The nanobody covered a largely hydrophobic patch on the clostridial ribosomal silencing factor RsfS, where aromatic and leucine side chains from a helical segment lie beside a β-sheet. All structures and changes in binding described here were predicted by computation, and none was confirmed by measurement.

Target sequence: MNAQETARYICEALLERKGKEIDVLHVEHLTSLTEYFVICTATSTTQVKALADSVEYHLKYDHDITPHHIEGFESSTWILLDYGSVLVHVFVPEARKFYNLENLWKDGTPISLKELGVQDEEVQ

Starting nanobody, numbered sequentially like the target: QVQLVESGGGSVQAGGSLRLSCAASGYLSDSYIVGWFRQAPGKEREGVAALHVADGGTYYADSVKGRFTVSLDNAKNTVYLQMNSLKPEDTALYYCAALDYLLLGSGGGDIFQYWGQGTQVTVSA

The two are predicted to dock like this:
């Protein structure tokens, strides 16, 4: 329900499946269309799919949260999960570098995984 | 609002070349990414190449890397796909599409918001 809690659950699901370079941006001051971006790197298109499946599964079964839309680009080199107030992007490394959404949203406010309340060794 | 029109499709023998054009009717600001997609009969549409308008950066599917080149002519407001060393596997309906990252997160749509009607490319053995 709360956008920040939704972002936390997403990050937890990504970490469970070994998502890398997880960045969270608060963007509400830049656009009225969403509050948070969650951006994650996978090592392969297989892992992109696995990460997206993990997010969808855990949000649905653990929290009763379903996405509005899931969209993919070129055999899962990039998957977008649209939870409304949170947009989730999972990329292979070359696609993340090319689309460079972090640079396009560079004025967003970074939110650490610790600040979201994610508890594992990567945030310590 | 952007409208996209593809042209340059046709028939060619394997090893040949074609150049596709995607003429845009609206302004492609620096917030745009333009992609080329293709769809063969009975298959899912797949991304082929993309270009970032702001800096000219490019991205290619592994299946076309080294053979296809995407480029932008700002004066003509046109994105090109130069296709070299064509193979029968490249036979498909080719679309250009545009993504305005300022519209990303508006909900309820494809990643790319604007699509052309497509142009056919046929590569014979």
């Amino acid at each position: 329900m709360n956008a920040q809690e939704t972002a936390r659950y997403i990050c937890e699901a990504l970490l469970e499946r070994k998502g890398k370079e997880i960045d969270v941006l608060h963007v509400e001051h830049l656009t009225s269309l969403t509050e948070y971006f969650v951006i994650c790197t996978a090592t392969s298109t297989t892992q992109v799919k696995a990460l997206a499946d993990s997010v969808e599964y855990h949000l649905k079964y653990d929290h009763d949260i379903t996405p509005h839309h899931i969209e993919g680009f070129e055999s899962s080199t990039w998957i977008l999960l649209d939870y409304g107030s949170v947009l989730v992007h999972v990329f292979v490394p070359e696609a993340r570098k090319f689309y460079n959404l972090e640079n396009l949203w560079k004025d967003g406010t970074p939110i650490s995984l610790k600040e979201l309340g994610v508890q594992d060794e990567e945030v310590q | 609002q952007v409208q996209l029109v593809e042209s340059g499709g046709g028939s060619v023998q394997a090893g040949g070349s074609l150049r596709l054009s995607c003429a845009a009717s609206g302004y492609l600001s620096d917030s745009y990414i333009v992609g080329w997609f293709r769809q063969a009969p009975g298959k899912e549409r797949e991304g082929v190449a993309a270009l970032h308008v702001a800096d000219g950066g490019t991205y290619y599917a592994d299946s076309v890397k080294g053979r296809f080149t995407v480029s932008l002519d700002n004066a003509k407001n046109t994105v090109y796909l130069q296709m070299n060393s064509l193979k029968p596997e490249d036979t498909a309906l080719y679309y250009c599409a545009a993504l305005d990252y300022l519209l990303l997160g508006s909900g309820g749509g494809d990643i790319f918001q604007y699509w052309g009607q497509g142009t056919q490319v046929t590569v014979s053995a």

At the outset, binder I33 in CDR1 and A50, H52 and Y59 in CDR2 gathered around target F98. From CDR3, L99 and I111 rested on target W78, Y101 on target L104 and W105, and F112 on target F73. This design served as the first lead.

According to the structural model, H52Q with Y101K decreased binding. No reliable complex emerged. Both mutations replaced a ring lying on hydrophobic target residues with a flexible polar chain, so either could have been responsible.

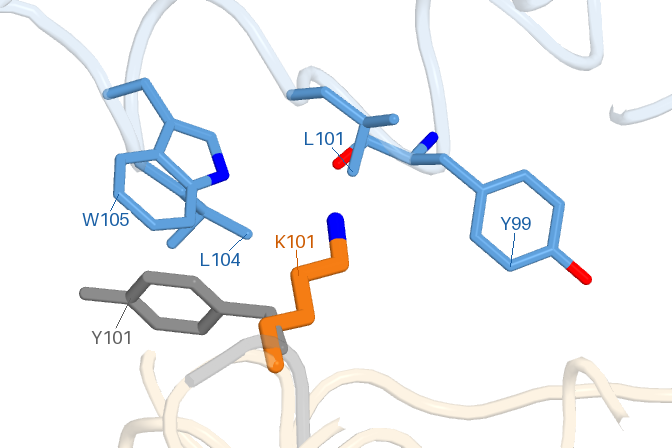
Y101K overlaid on the earlier pose near target Y99, L101, L104 and W105, with the old side chain gray, the new one orange and target residues blue. These views use one predicted model apiece and draw its polar contacts as dashes; the text goes by what most predictions agree on, which may be fewer bonds.

H52R, L102Q and F112Y together rendered the binder more potent in the prediction, and all three were kept. R52 retained histidine's contact with target F98 and added a hydrogen bond to its backbone. Y112 exchanged packing on target F73 for a hydrogen bond to target Y99, which binder L99 and Y101 now also engaged. Position 102 remained peripheral. The new hydrogen bonds plausibly helped, although no mutation was tested alone.

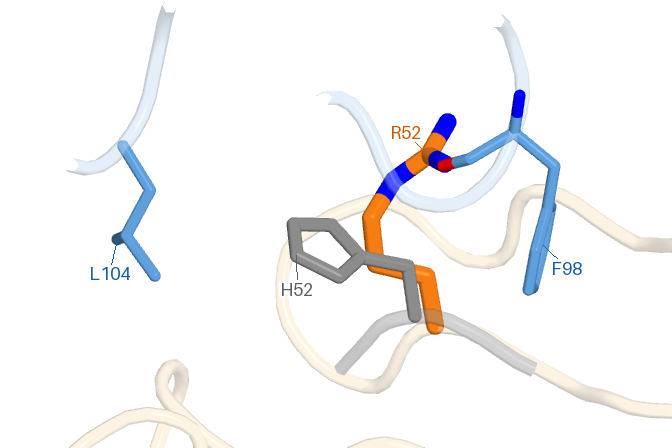
H52R beside target F98 and L104.

With L51W, R52Y and Y59L introduced into CDR2, the current lead was predicted to remain much the better binder. The variant had no dependable pose. Binder L51 had only grazed target F98, but the other mutations removed arginine's hydrogen bonding group and shrank the side chain covering target E94, A95 and F98.

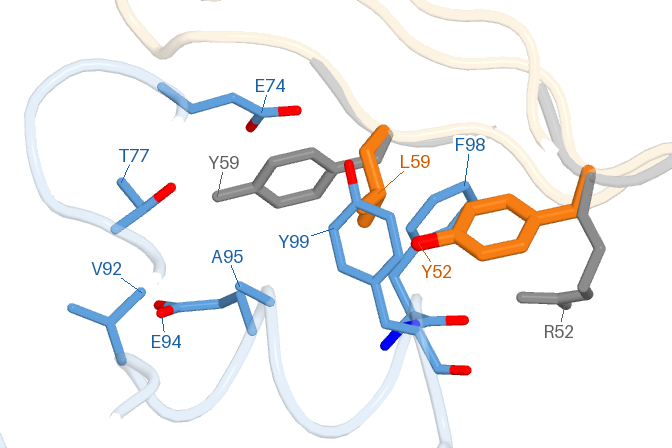
Y59L and R52Y overlaid on the earlier pose near target E94, A95, F98 and Y99.

A single change, R52W, was made next, and the computed outcome was a steep decline. The model could not place this variant with confidence. Arginine can lie along target F98 while its tip reaches the backbone; a broad, rigid indole probably could not do both.

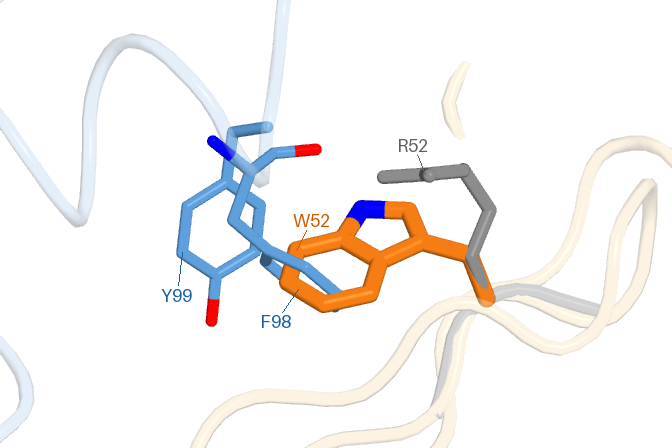
R52W overlaid on the earlier pose beside target F98 and Y99.

The Y112L variant was expected to lose much of its affinity. It gave no credible complex, and leucine could not supply the hydrogen bond to target Y99. Because phenylalanine had served here in the starting design, the missing ring may have mattered as well as the hydroxyl.

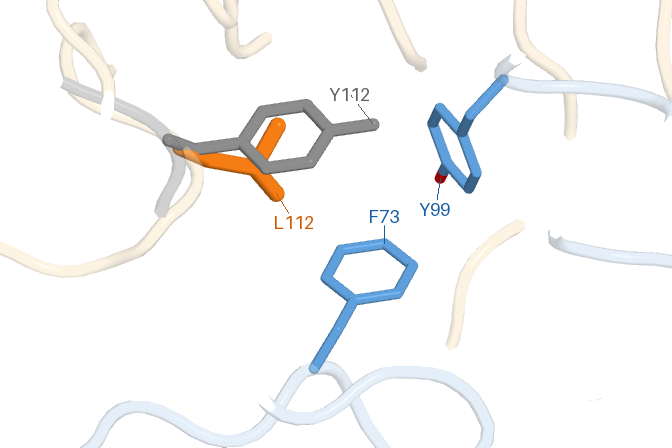
Y112L near target F73 and Y99.

In the structural model, Y101L increased binding, and it was carried forward. The binder's tyrosine had touched target Y99, L101 and L104 and made a hydrogen bond to the Y99 backbone. Leucine kept only the contacts with the two target leucines. Gaining from fewer contacts suggested that a compact aliphatic side chain fitted this spot more comfortably.

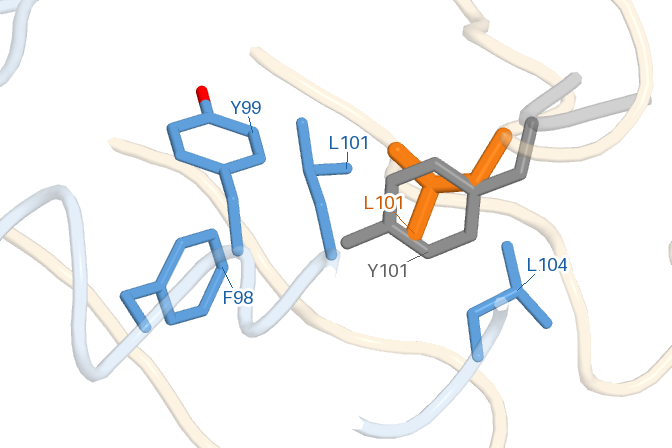
Y101L among target F98, Y99, L101 and L104.

L99P left the binder far less potent in the prediction. Binder L99 had lain against target W78 and Y99, whereas the variant found no convincing pose. Proline offers less reach and restricts the backbone, so it may have both removed packing and distorted CDR3.

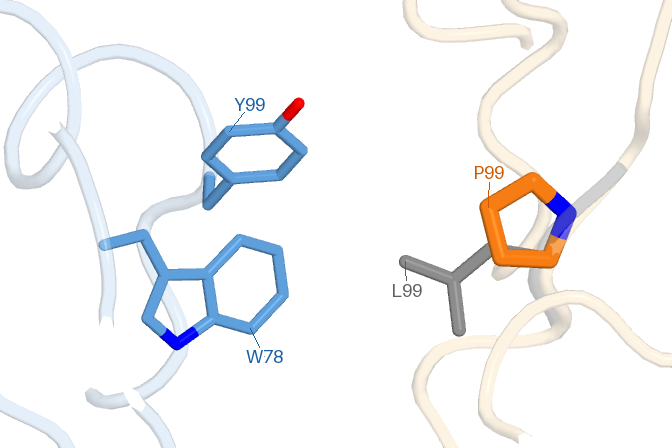
L99P beside target W78 and Y99.

When L103E and S106R were introduced, the current lead was predicted to be outperformed, and the pair was retained. Position 103 stayed marginal, while R106 packed against target L33, which serine had scarcely reached. The binder backbone also formed new hydrogen bonds, from G105 to target H69 and from G107 and G108 to target E71. The loop appeared to have settled along this strand, though neither mutation could be credited separately.

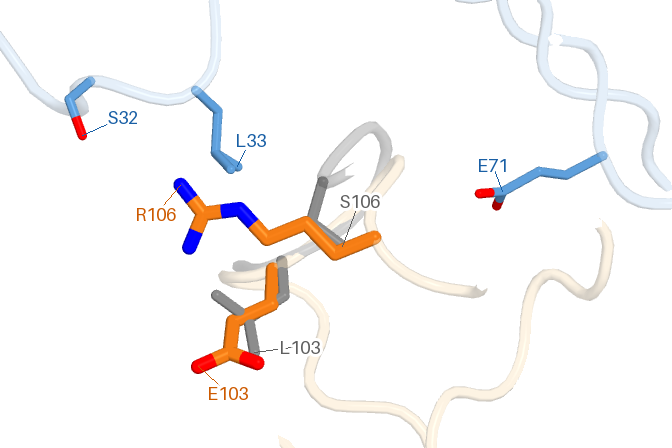
S106R and L103E near target S32, L33 and E71, with the old binder overlaid on the new pose.

The next variant combined R52K, G57A and L101V, and the computed result was a decline. K52 preserved the hydrogen bond and packing at target F98 and also touched Y99, while A57 remained at the margin. The shorter binder V101 still reached target L104 but lost target L101, the most visible candidate for the cost.

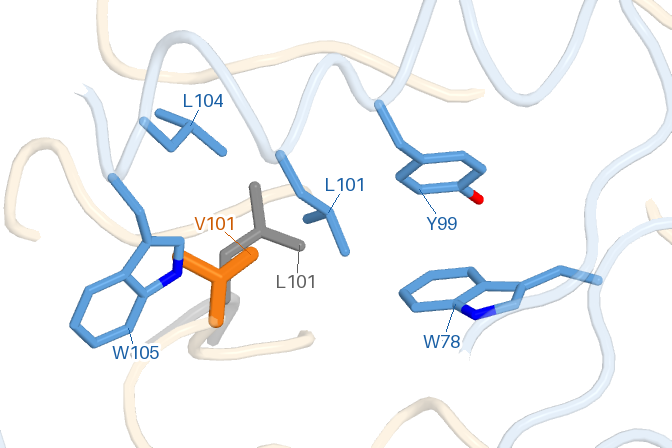
L101V among target W78, Y99, L101, L104 and W105.

The variant carrying Y59L and G109V was expected to keep roughly the affinity of the current lead, and was not adopted. Binder L59 held target E94 and F98 but released A95, and V109 made a main-chain hydrogen bond with target G72. Binder L99 lost target Y99, while D110 no longer lay near the like charge of target E74. Gains and losses may have cancelled.

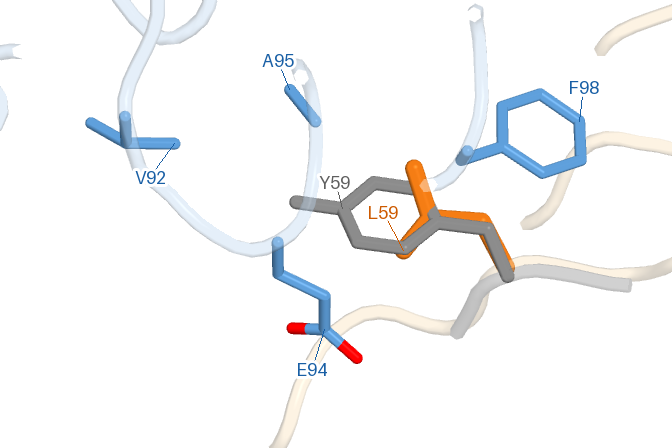
Y59L near target V92, E94, A95 and F98.

According to the model, D110N left binding essentially unaffected, so the current lead stood. Binder D110 had sat near the similarly charged target E74, while neutral asparagine only brushed target E71. The apparent repulsion therefore seemed to cost little.

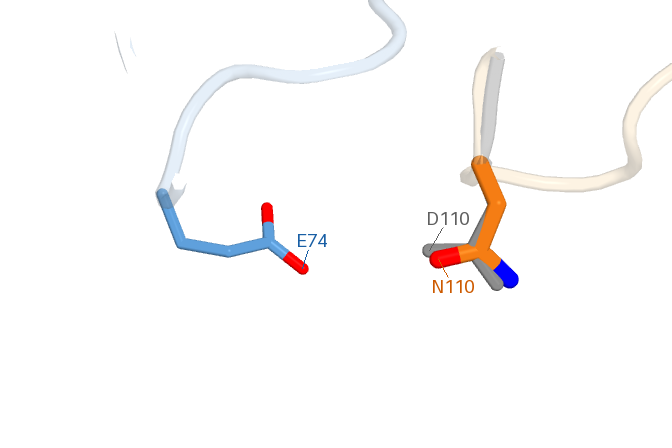
D110N near target E74.

I33R, R52Q and Y59E made the binder much less potent in the calculation. The interface rearranged: R33 took over the hydrogen bond to the target F98 backbone, Q52 moved to target L104, and E59 bonded to target N100. A salt bridge between binder D62 and target K97 appeared, and one between binder K65 and target E94 disappeared. None of the mutated residues still packed on F98, and binder L99 left target W78 and Y99. New polar contacts apparently could not replace this hydrophobic packing.

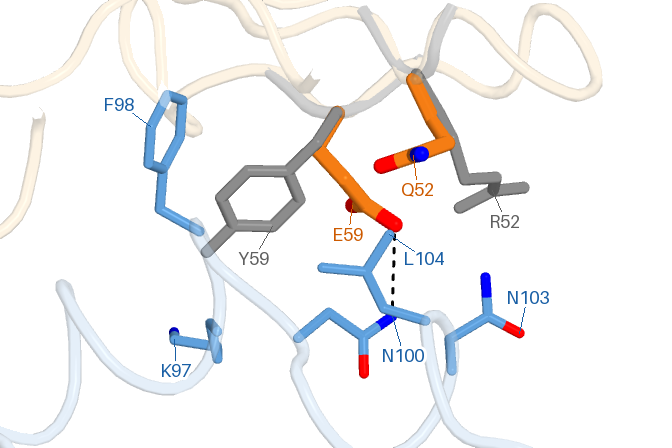
Y59E and R52Q near target K97, F98, N100 and L104, with the old binder overlaid on the new pose.

Once L101W and I111Y were in place, the current lead was predicted to be by far the better binder. No trustworthy complex was obtained. Binder L101 had fitted against the target leucines, and I111 against target E71, G72 and W78. Larger rings may have crowded either site.

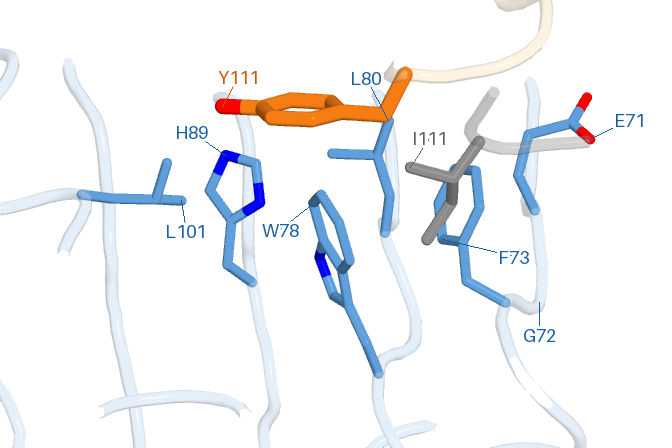
I111Y among target E71, G72, F73, W78 and L80.

Another variant carried L51N, G105M and D110Q, and the modelled outcome was a decline. N51 and Q110 hardly contacted the target. M105 lost glycine's backbone hydrogen bond to target H69 and merely skimmed target L87. Binder G108 also lost its bond to target E71, and binder L104 left target L101, although Q102 gained contact with target L104. Adding a side chain at 105 may have unseated the loop.

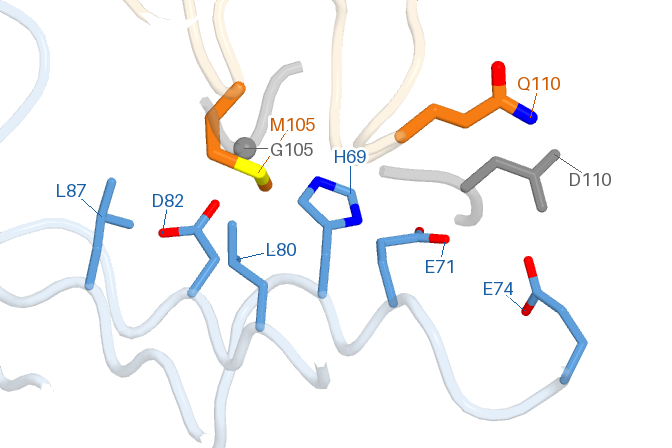
G105M and D110Q near target H69, E71, E74 and L87.

The variant with I33G and R52T was expected to suffer a large loss of affinity. Its pose could not be established. Glycine removed the side chain covering target F98 and Y99, and threonine was probably too short to reach the F98 backbone.

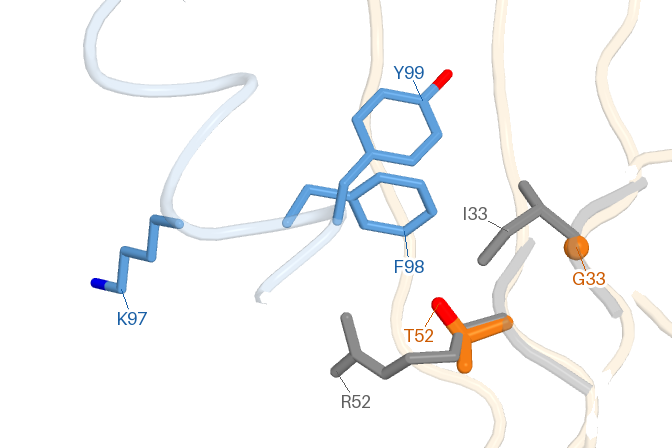
R52T and I33G overlaid on the earlier pose near target K97, F98 and Y99.

The best design thus carried H52R, Y101L, L102Q, L103E, S106R and F112Y. It had a confidently modelled interface and was predicted to bind far better than the starting nanobody.

Final sequence: QVQLVESGGGSVQAGGSLRLSCAASGYLSDSYIVGWFRQAPGKEREGVAALRVADGGTYYADSVKGRFTVSLDNAKNTVYLQMNSLKPEDTALYYCAALDLQELGRGGGDIYQYWGQGTQVTVSA

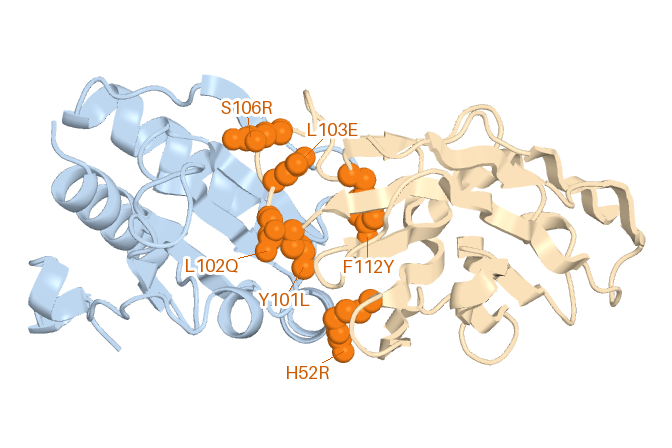
The final complex, with the target pale blue, the binder pale orange and side chains that differ from the start as orange spheres.

Overall, the predictions favored enclosing target F98 with binder I33, A50 and a sizeable hydrophobic residue at 59, alongside a long, flexible hydrogen bond donor at 52, best represented by arginine. In CDR3 they favored leucine at 99 and isoleucine at 111 against target W78, leucine at 101 against the target leucines, and tyrosine at 112 bonding to target Y99. The preferred loop paired a glycine-rich backbone along target H69 and E71 with R106 on target L33, while the charge at binder 110 mattered little. The clearest substitutions to avoid were tryptophan at 52, proline at 99 and leucine at 112. On the weaker evidence of combined mutations, the predictions also disfavored stripping the hydrophobic cover from target F98, enlarging binder positions 101 and 111, and replacing binder G105.